Biochemist: An arginine stands out at this site on the Hyphomicrobiales adenine methyltransferase, paired with glutamates from a 64-residue minibinder.

Target: MSVEWVTPKAYINMARQVMGGIDLDPASSDFAQINVQAERYYTPDDDGLGNPRFGRVWLSPPNGRGSFAAFTDRLVEEYLSGRVLEAIALVPNNTDTAWYHRLFRVPNMRVCLKTGRIRFETRDRKPGTPAQGQSFFYLGPNVDRFKEVFSPIGNVWGAA

Starting binder: MTPAERLEEVFNRLAEAAREVNRVGGTSGEANRILKAIFKANWLVEKLKQRVERLERRASGWHR

A model of the two together, with the target as the first chain:
């Protein structure tokens, strides 16, 4: 019965400005793709964790038991293997969890949002406001471009 | 090398080519078109590799 929350198009456009395109959205739906428009996407019906990772990835993991750990672990693994060229992930600020710190095992940039919580879109046109703050993580070589594009919405920091 | 292993090497070489295109062309329109093509190929290679792995398991008599 939960209403699906999708990332507003404005943030997807920012991700495109950084990466030049989005090849894969591995944790998606037909509804989310109205905004994301990745070249390929996986849904729960597609066994999203079992399918290949590649290219320039947009990741917004679903809420759910162990979901953040599963999707972020896979993203880091495939970035280290070189199969994922670069990625932008939008995740909650669960800074005291193992999965959150897994993202720090690779060079990354991130933005701490200064303008409040992200107002996710829903089918009902009512915004979904998450209970926790969110951060965008960038895994990739274009760190100056990430800073340029994302600095208007928060403080960008990281180890290049 | 097995056929599946050969396809994994193809995937890796395409990924390496994509890194070089990204390094030289950045976010240019030409680089983006090349990257899209490479990653479409990578997805197809992975799907073919998965099919070949299934056939190799059947030919070898592996338990499932």
């Amino acid at each position: 019965m939960s209403v699906e929350w999708v990332t507003p198009k404005a943030y997807i456009n920012m991700a495109r400005q950084v990466m030049g395109g989005i090849d894969l959205d591995p944790a998606s739906s037909d509804f989310a793709q109205i905004n994301v428009q990745a070249e390929r996407y996986y849904t729960p019906d597609d066994d999203g964790l079992g399918n290949p990772r590649f290219g320039r990835v947009w990741l917004s993991p679903p809420n759910g038991r162990g979901s953040f750990a599963a999707f972020t672990d896979r993203l880091v693994e495939e970035y280290l293997s070189g199969r994922v060229l670069e990625a932008i992930a939008l995740v909650p600020n669960n800074t005291d969890t193992a999965w959150y710190h897994r993202l720090f095992r690779v060079p990354n940039m991130r933005v701490c949002l200064k303008t409040g919580r992200i107002r996710f879109e829903t089918r009902d046109r009512k915004p979904g406001t998450p209970a926790q703050g969110q951060s965008f993580f960038y895994l990739g070589p274009n760190v100056d471009r990430f800073k340029e594009v994302f600095s208007p919405i928060g403080n960008v920091w990281g180890a290049a | 090398m097995t056929p599946a292993e050969r396809l994994e090497e193809v995937f890796n070489r395409l990924a390496e080519a994509a890194r070089e295109v990204n390094r030289v062309g950045g976010t240019s329109g030409e680089a983006n078109r090349i990257l899209k093509a490479i990653f479409k190929a990578n997805w197809l290679v992975e799907k073919l590799k998965q099919r070949v792995e299934r056939l190799e398991r059947r030919a070898s008599g592996w338990h499932r």

Structural biologist: All structures and binding effects here are computed predictions, not laboratory measurements.

Biochemist: The binder's Glu8 salt-bridges target Arg83, while its Arg19 hydrogen-bonds to the target's Gly82 backbone and touches Leu85. How does Glu8Asp/Arg19Asn fare?

Structural biologist: Predicted binding is impaired, so the starting design stays. Of those contacts only Leu85 remains, probably because both side chains are too short.

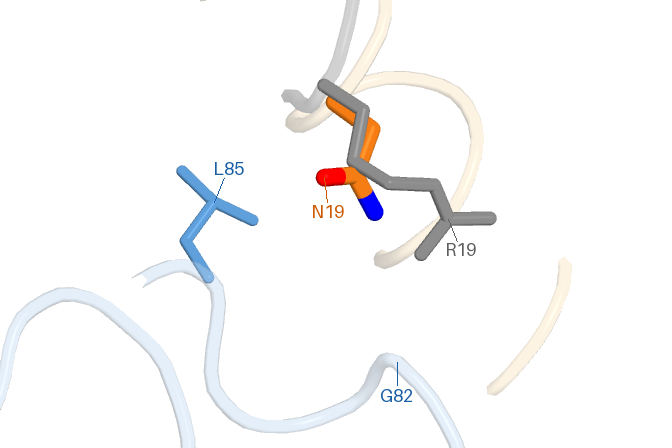
Arg19Asn near target Gly82 and Leu85, with the old side chain gray, the new orange and target residues blue. Only one of the repeated predictions is pictured each time, with dashes for its possible hydrogen bonds; a bond that most other predictions lack is treated as absent in the text.

Biochemist: Binder Asn12 and Gln50 graze target Arg83 and Pro52, respectively. Does Asn12Asp/Gln50Lys compromise binding?

Structural biologist: No, it's a predicted improvement, and both substitutions carry forward. Asp12 salt-bridges target Arg83 and Lys50 hydrogen-bonds to target Asn51; either could help.

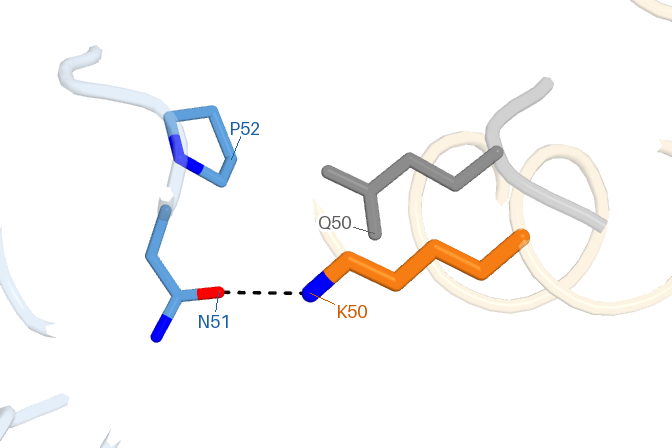
Gln50Lys beside target Asn51 and Pro52.

Biochemist: Binder Ala15 brushes target Gly82 and Arg83, and Asn22 rests against target Leu85. How does Ala15Ser/Asn22Arg affect affinity?

Structural biologist: Predicted affinity increases, and both are kept. Ser15 makes little contact, but Arg22 salt-bridges target Glu86, hydrogen-bonds to Val18's backbone and lies against Met19 and Leu85. Arginine's reach and charge seem suitable, though this step doesn't isolate it.

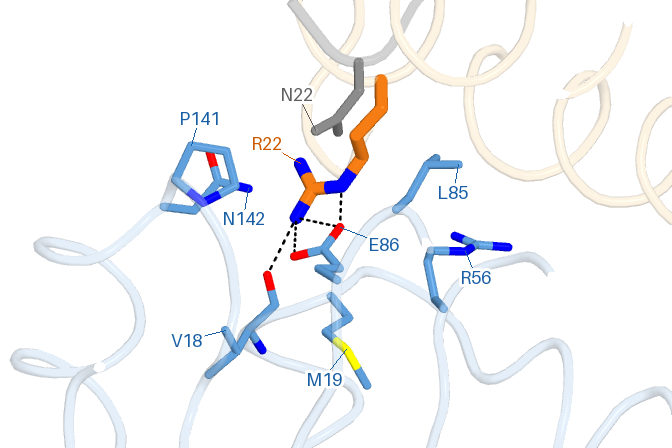
Asn22Arg among target Val18, Met19, Leu85 and Glu86.

Biochemist: Arg22Phe/Asn32Tyr replaces that arginine and an asparagine hydrogen-bonded to target Arg56. Does it favour binding or disfavour it?

Structural biologist: The prediction strongly disfavours it. No reliable bound arrangement emerges, so contacts can't explain why.

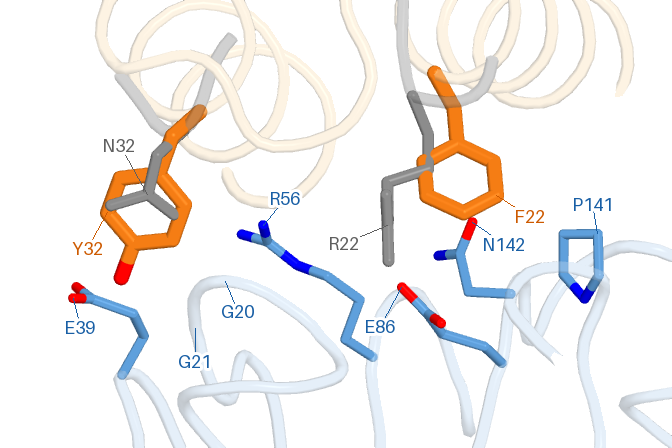
Arg22Phe/Asn32Tyr near target Gly20, Arg56 and Glu86.

Biochemist: Binder Glu46 touches target Pro52, while Trp62 has no stable partner. Would Glu46Asp/Trp62His tighten or loosen the grip?

Structural biologist: Tighten it, as modelled, so both join the best design so far. Their own contacts are unchanged, but binder Asn42 and Trp43 gain packing against target Phe54, and Trp43 also meets Asn51. The benefit may be indirect.

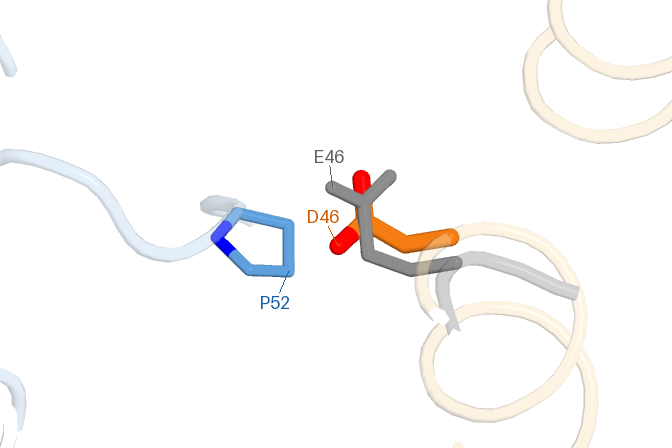
Glu46Asp beside target Pro52.

Biochemist: Binder Ser15 skims the target, and Lys47 hydrogen-bonds to target Asn51. What comes of Ser15Gln/Lys47Ser?

Structural biologist: Weaker predicted binding. Gln15 hydrogen-bonds to the target backbone at Gly82 and Arg83, but Ser47 loses contact and binder Asp12 loses its salt bridge, perhaps outweighing the gain.

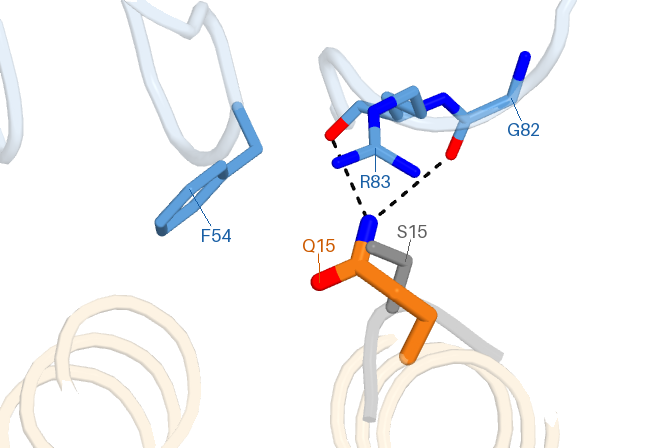
Ser15Gln near target Phe54, Gly82 and Arg83.

Biochemist: Arg22Ser/Asn32Thr changes the partners of target Glu86 and Arg56. Does it compromise binding?

Structural biologist: Yes, in the prediction. Ser22 touches only target Leu85, and Thr32 hardly reaches Arg56. Small polar groups apparently can't span these gaps.

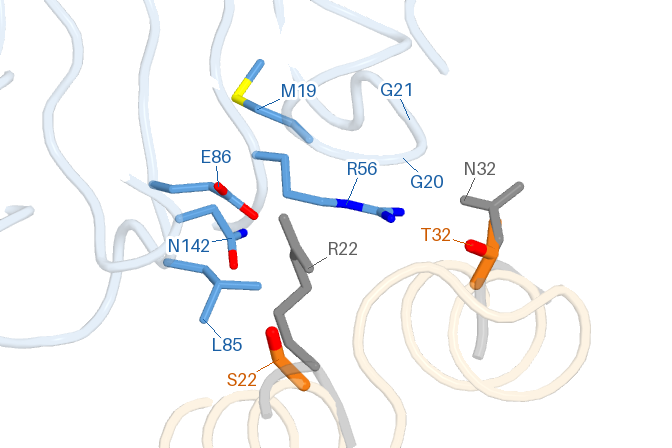
Arg22Ser/Asn32Thr near target Arg56, Leu85 and Glu86.

Biochemist: Binder Asp12 pairs with target Arg83, and Phe39 covers target Asp23, Phe54, Gly55 and Leu85. What does Asp12Asn/Phe39Trp do to affinity?

Structural biologist: Computed affinity decreases. Asn12 trades the salt bridge for a hydrogen bond. Trp39 keeps the packing and hydrogen-bonds to target Asp23, but binder Asn42 and Trp43 leave Phe54, possibly displaced by the larger ring.

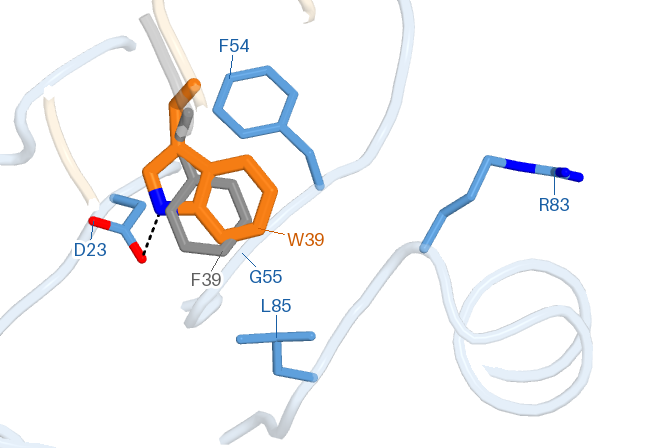
Phe39Trp among target Asp23, Phe54, Gly55 and Leu85.

Biochemist: Binder Ala18 sits against target Leu85, and Asn32 bonds to target Arg56. Is Ala18Val/Asn32Ala favourable or unfavourable?

Structural biologist: Strongly unfavourable, as predicted, with no trustworthy placement of the binder. Crowding by valine and a lost hydrogen bond are only guesses.

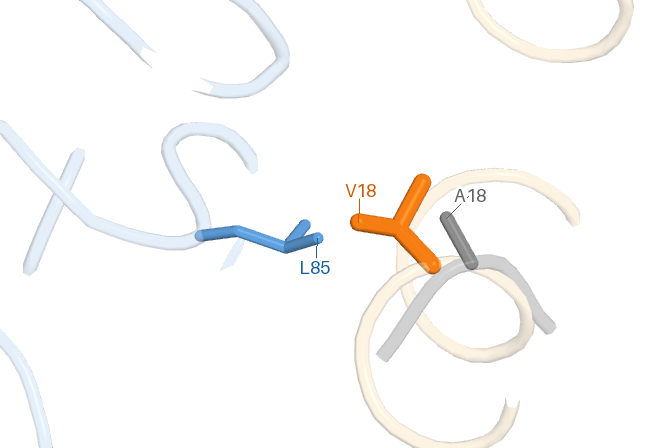
Ala18Val beside target Leu85, with the variant laid onto the earlier design's pose.

Biochemist: Binder Asp12 and Lys36 salt-bridge target Arg83 and Glu39, respectively. Would Asp12Asn/Lys36Arg tighten or loosen the grip?

Structural biologist: Likely neither, by the prediction, so it isn't kept. Asn12 hydrogen-bonds to Arg83, and Arg36 still touches Glu39. Both bridges look dispensable, which points to the tryptophan in Asp12Asn/Phe39Trp as the likelier problem there.

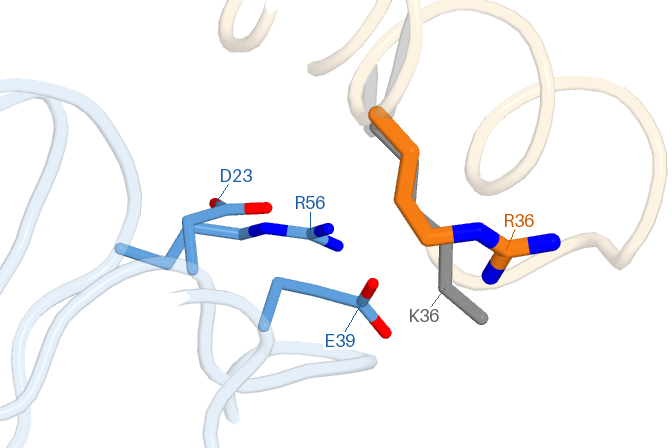
Lys36Arg near target Asp23, Glu39 and Arg56.

Biochemist: Arg22Leu/Lys36Glu replaces the partners of target Glu86 and Glu39. How would you characterise the outcome?

Structural biologist: Predicted binding is greatly impaired. Leu22 meets target Leu85 and Pro141 without arginine's polar bonds, while Glu36 probably repels the nearby Glu39.

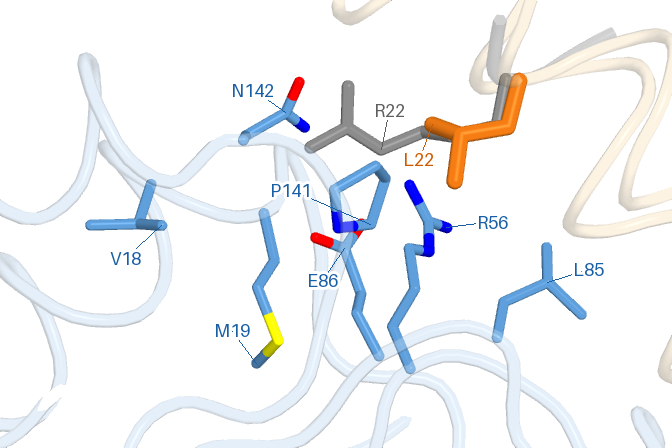
Arg22Leu near target Leu85, Glu86 and Pro141.

Biochemist: Arg22Val/Phe39Val changes the arginine at target Glu86 and the ring over target Phe54 and Leu85. Does binding suffer?

Structural biologist: Yes, severely in the model. Val22 touches target Leu85 and Pro141 and makes a backbone hydrogen bond with Asn142, but loses Glu86. Val39 falls short of Leu85. Lost reach may matter at both positions.

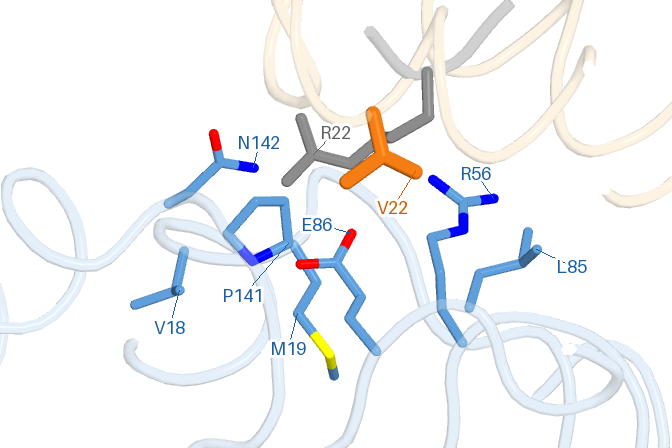
Arg22Val near target Leu85, Glu86, Pro141 and Asn142.

Biochemist: Binder Asp12 pairs with target Arg83, and Asn42 leans on target Phe54. What is the effect of Asp12Glu/Asn42Gly?

Structural biologist: Predicted affinity decreases. Glu12 keeps the bridge, but Gly42 scarcely meets Phe54. Glycine removes packing and may destabilise the second helix, though either substitution could contribute.

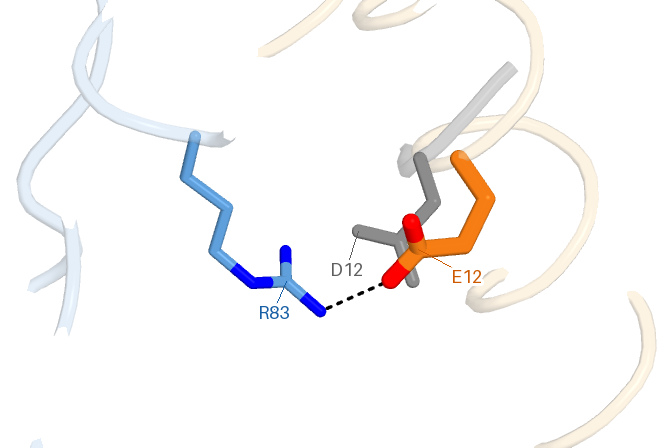
Asp12Glu beside target Arg83.

Biochemist: Binder Ser15 grazes target Gly82, whose backbone bonds to binder Arg19. Does Ser15Gln/Arg19Leu favour binding or disfavour it?

Structural biologist: It is predicted to disfavour it strongly. Gln15 takes over that bond and Leu19 touches target Leu85, but binder Phe11 loses packing and Asp12 its bridge. Both steps with Gln15 show such losses, suggesting it disturbs its neighbours.

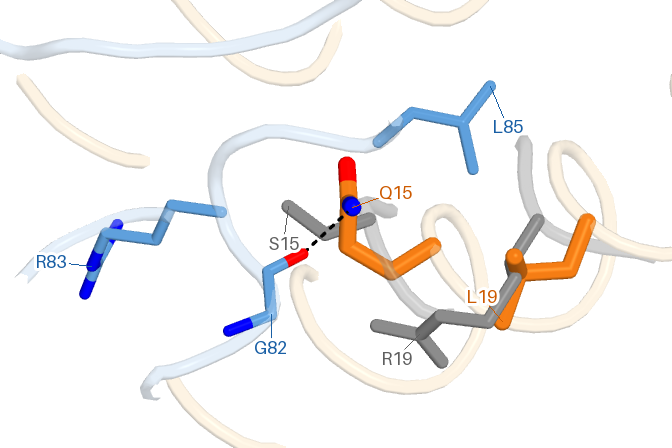
Ser15Gln/Arg19Leu near target Gly82, Arg83 and Leu85.

Biochemist: Binder Lys36 pairs with target Glu39, and Asn42 touches target Phe54. Would Lys36Asn/Asn42Val tighten or loosen the hold?

Structural biologist: Likely neither, as computed, and the best design so far stands. Asn36 hydrogen-bonds to target Arg56 instead, and Val42 still meets Phe54, apparently a fair exchange.

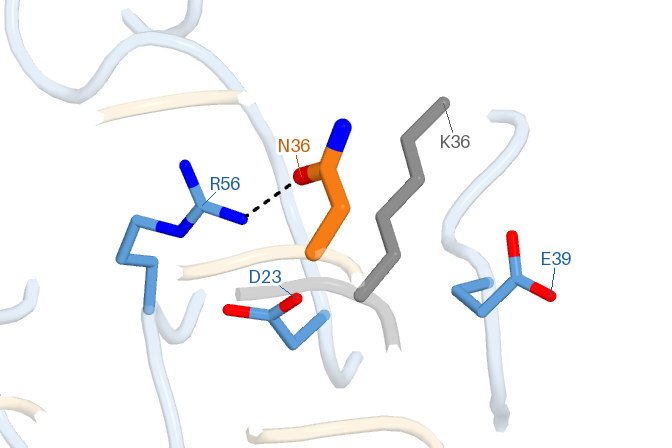
Lys36Asn near target Asp23, Glu39 and Arg56.

Biochemist: Binder Arg22 and Phe39 both touch target Leu85, alongside Glu86 and Phe54, respectively. How does Arg22Leu/Phe39Ile fare?

Structural biologist: Predicted binding is much weaker. Leu22 touches target Glu86 but can't pair with its charge, and Ile39 misses Leu85. Aliphatic side chains seem poor replacements for this pair.

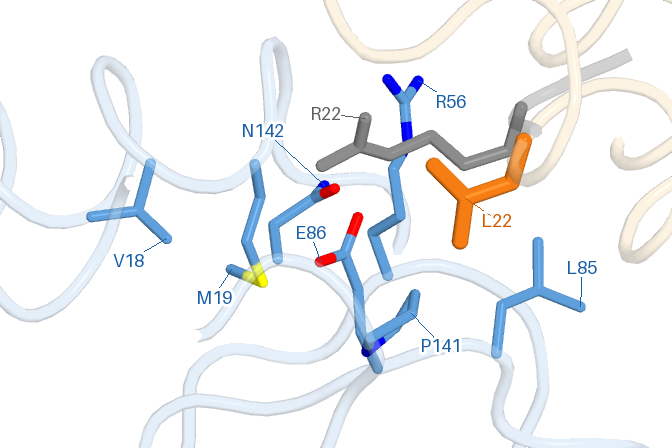
Arg22Leu among target Met19, Leu85, Glu86 and Pro141.

Biochemist: Which design is best overall?

Structural biologist: The one carrying Asn12Asp/Ala15Ser/Asn22Arg/Glu46Asp/Gln50Lys/Trp62His. It is predicted to bind far better than the start, with a confidently modelled interface.

Its sequence: MTPAERLEEVFDRLSEAAREVRRVGGTSGEANRILKAIFKANWLVDKLKKRVERLERRASGHHR

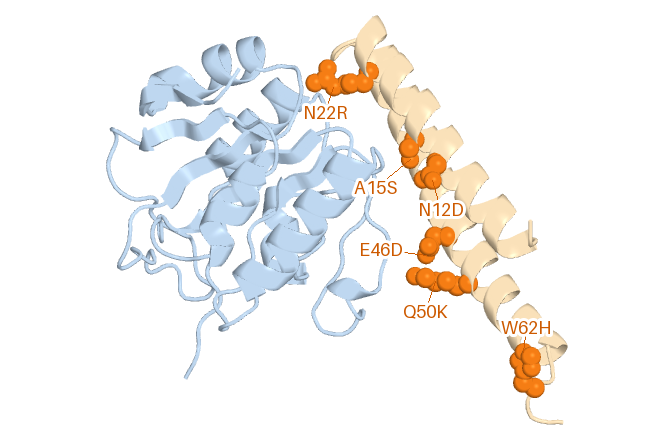
The final complex, with the target pale blue, the binder pale orange and side chains that differ from the start as orange spheres.

Biochemist: So what does this target want from a binder?

Structural biologist: On the first helix, the predictions favour Arg22 reaching target Glu86, Arg19 bonding to the target backbone, and acidic residues at 8 and 12 facing target Arg83, though asparagine seems tolerable at 12. Small residues appear to suit 15 and 18. On the second helix, they favour Asn32 against target Arg56, with Phe39, Trp43 and asparagine or valine at 42 gathered around target Phe54.

They argue against replacing binder Arg22, Asn32 or Phe39, and against glutamine at 15, glycine at 42 or a negative charge at the otherwise tolerant position 36. Since every step pairs substitutions, each single-position preference remains an inference.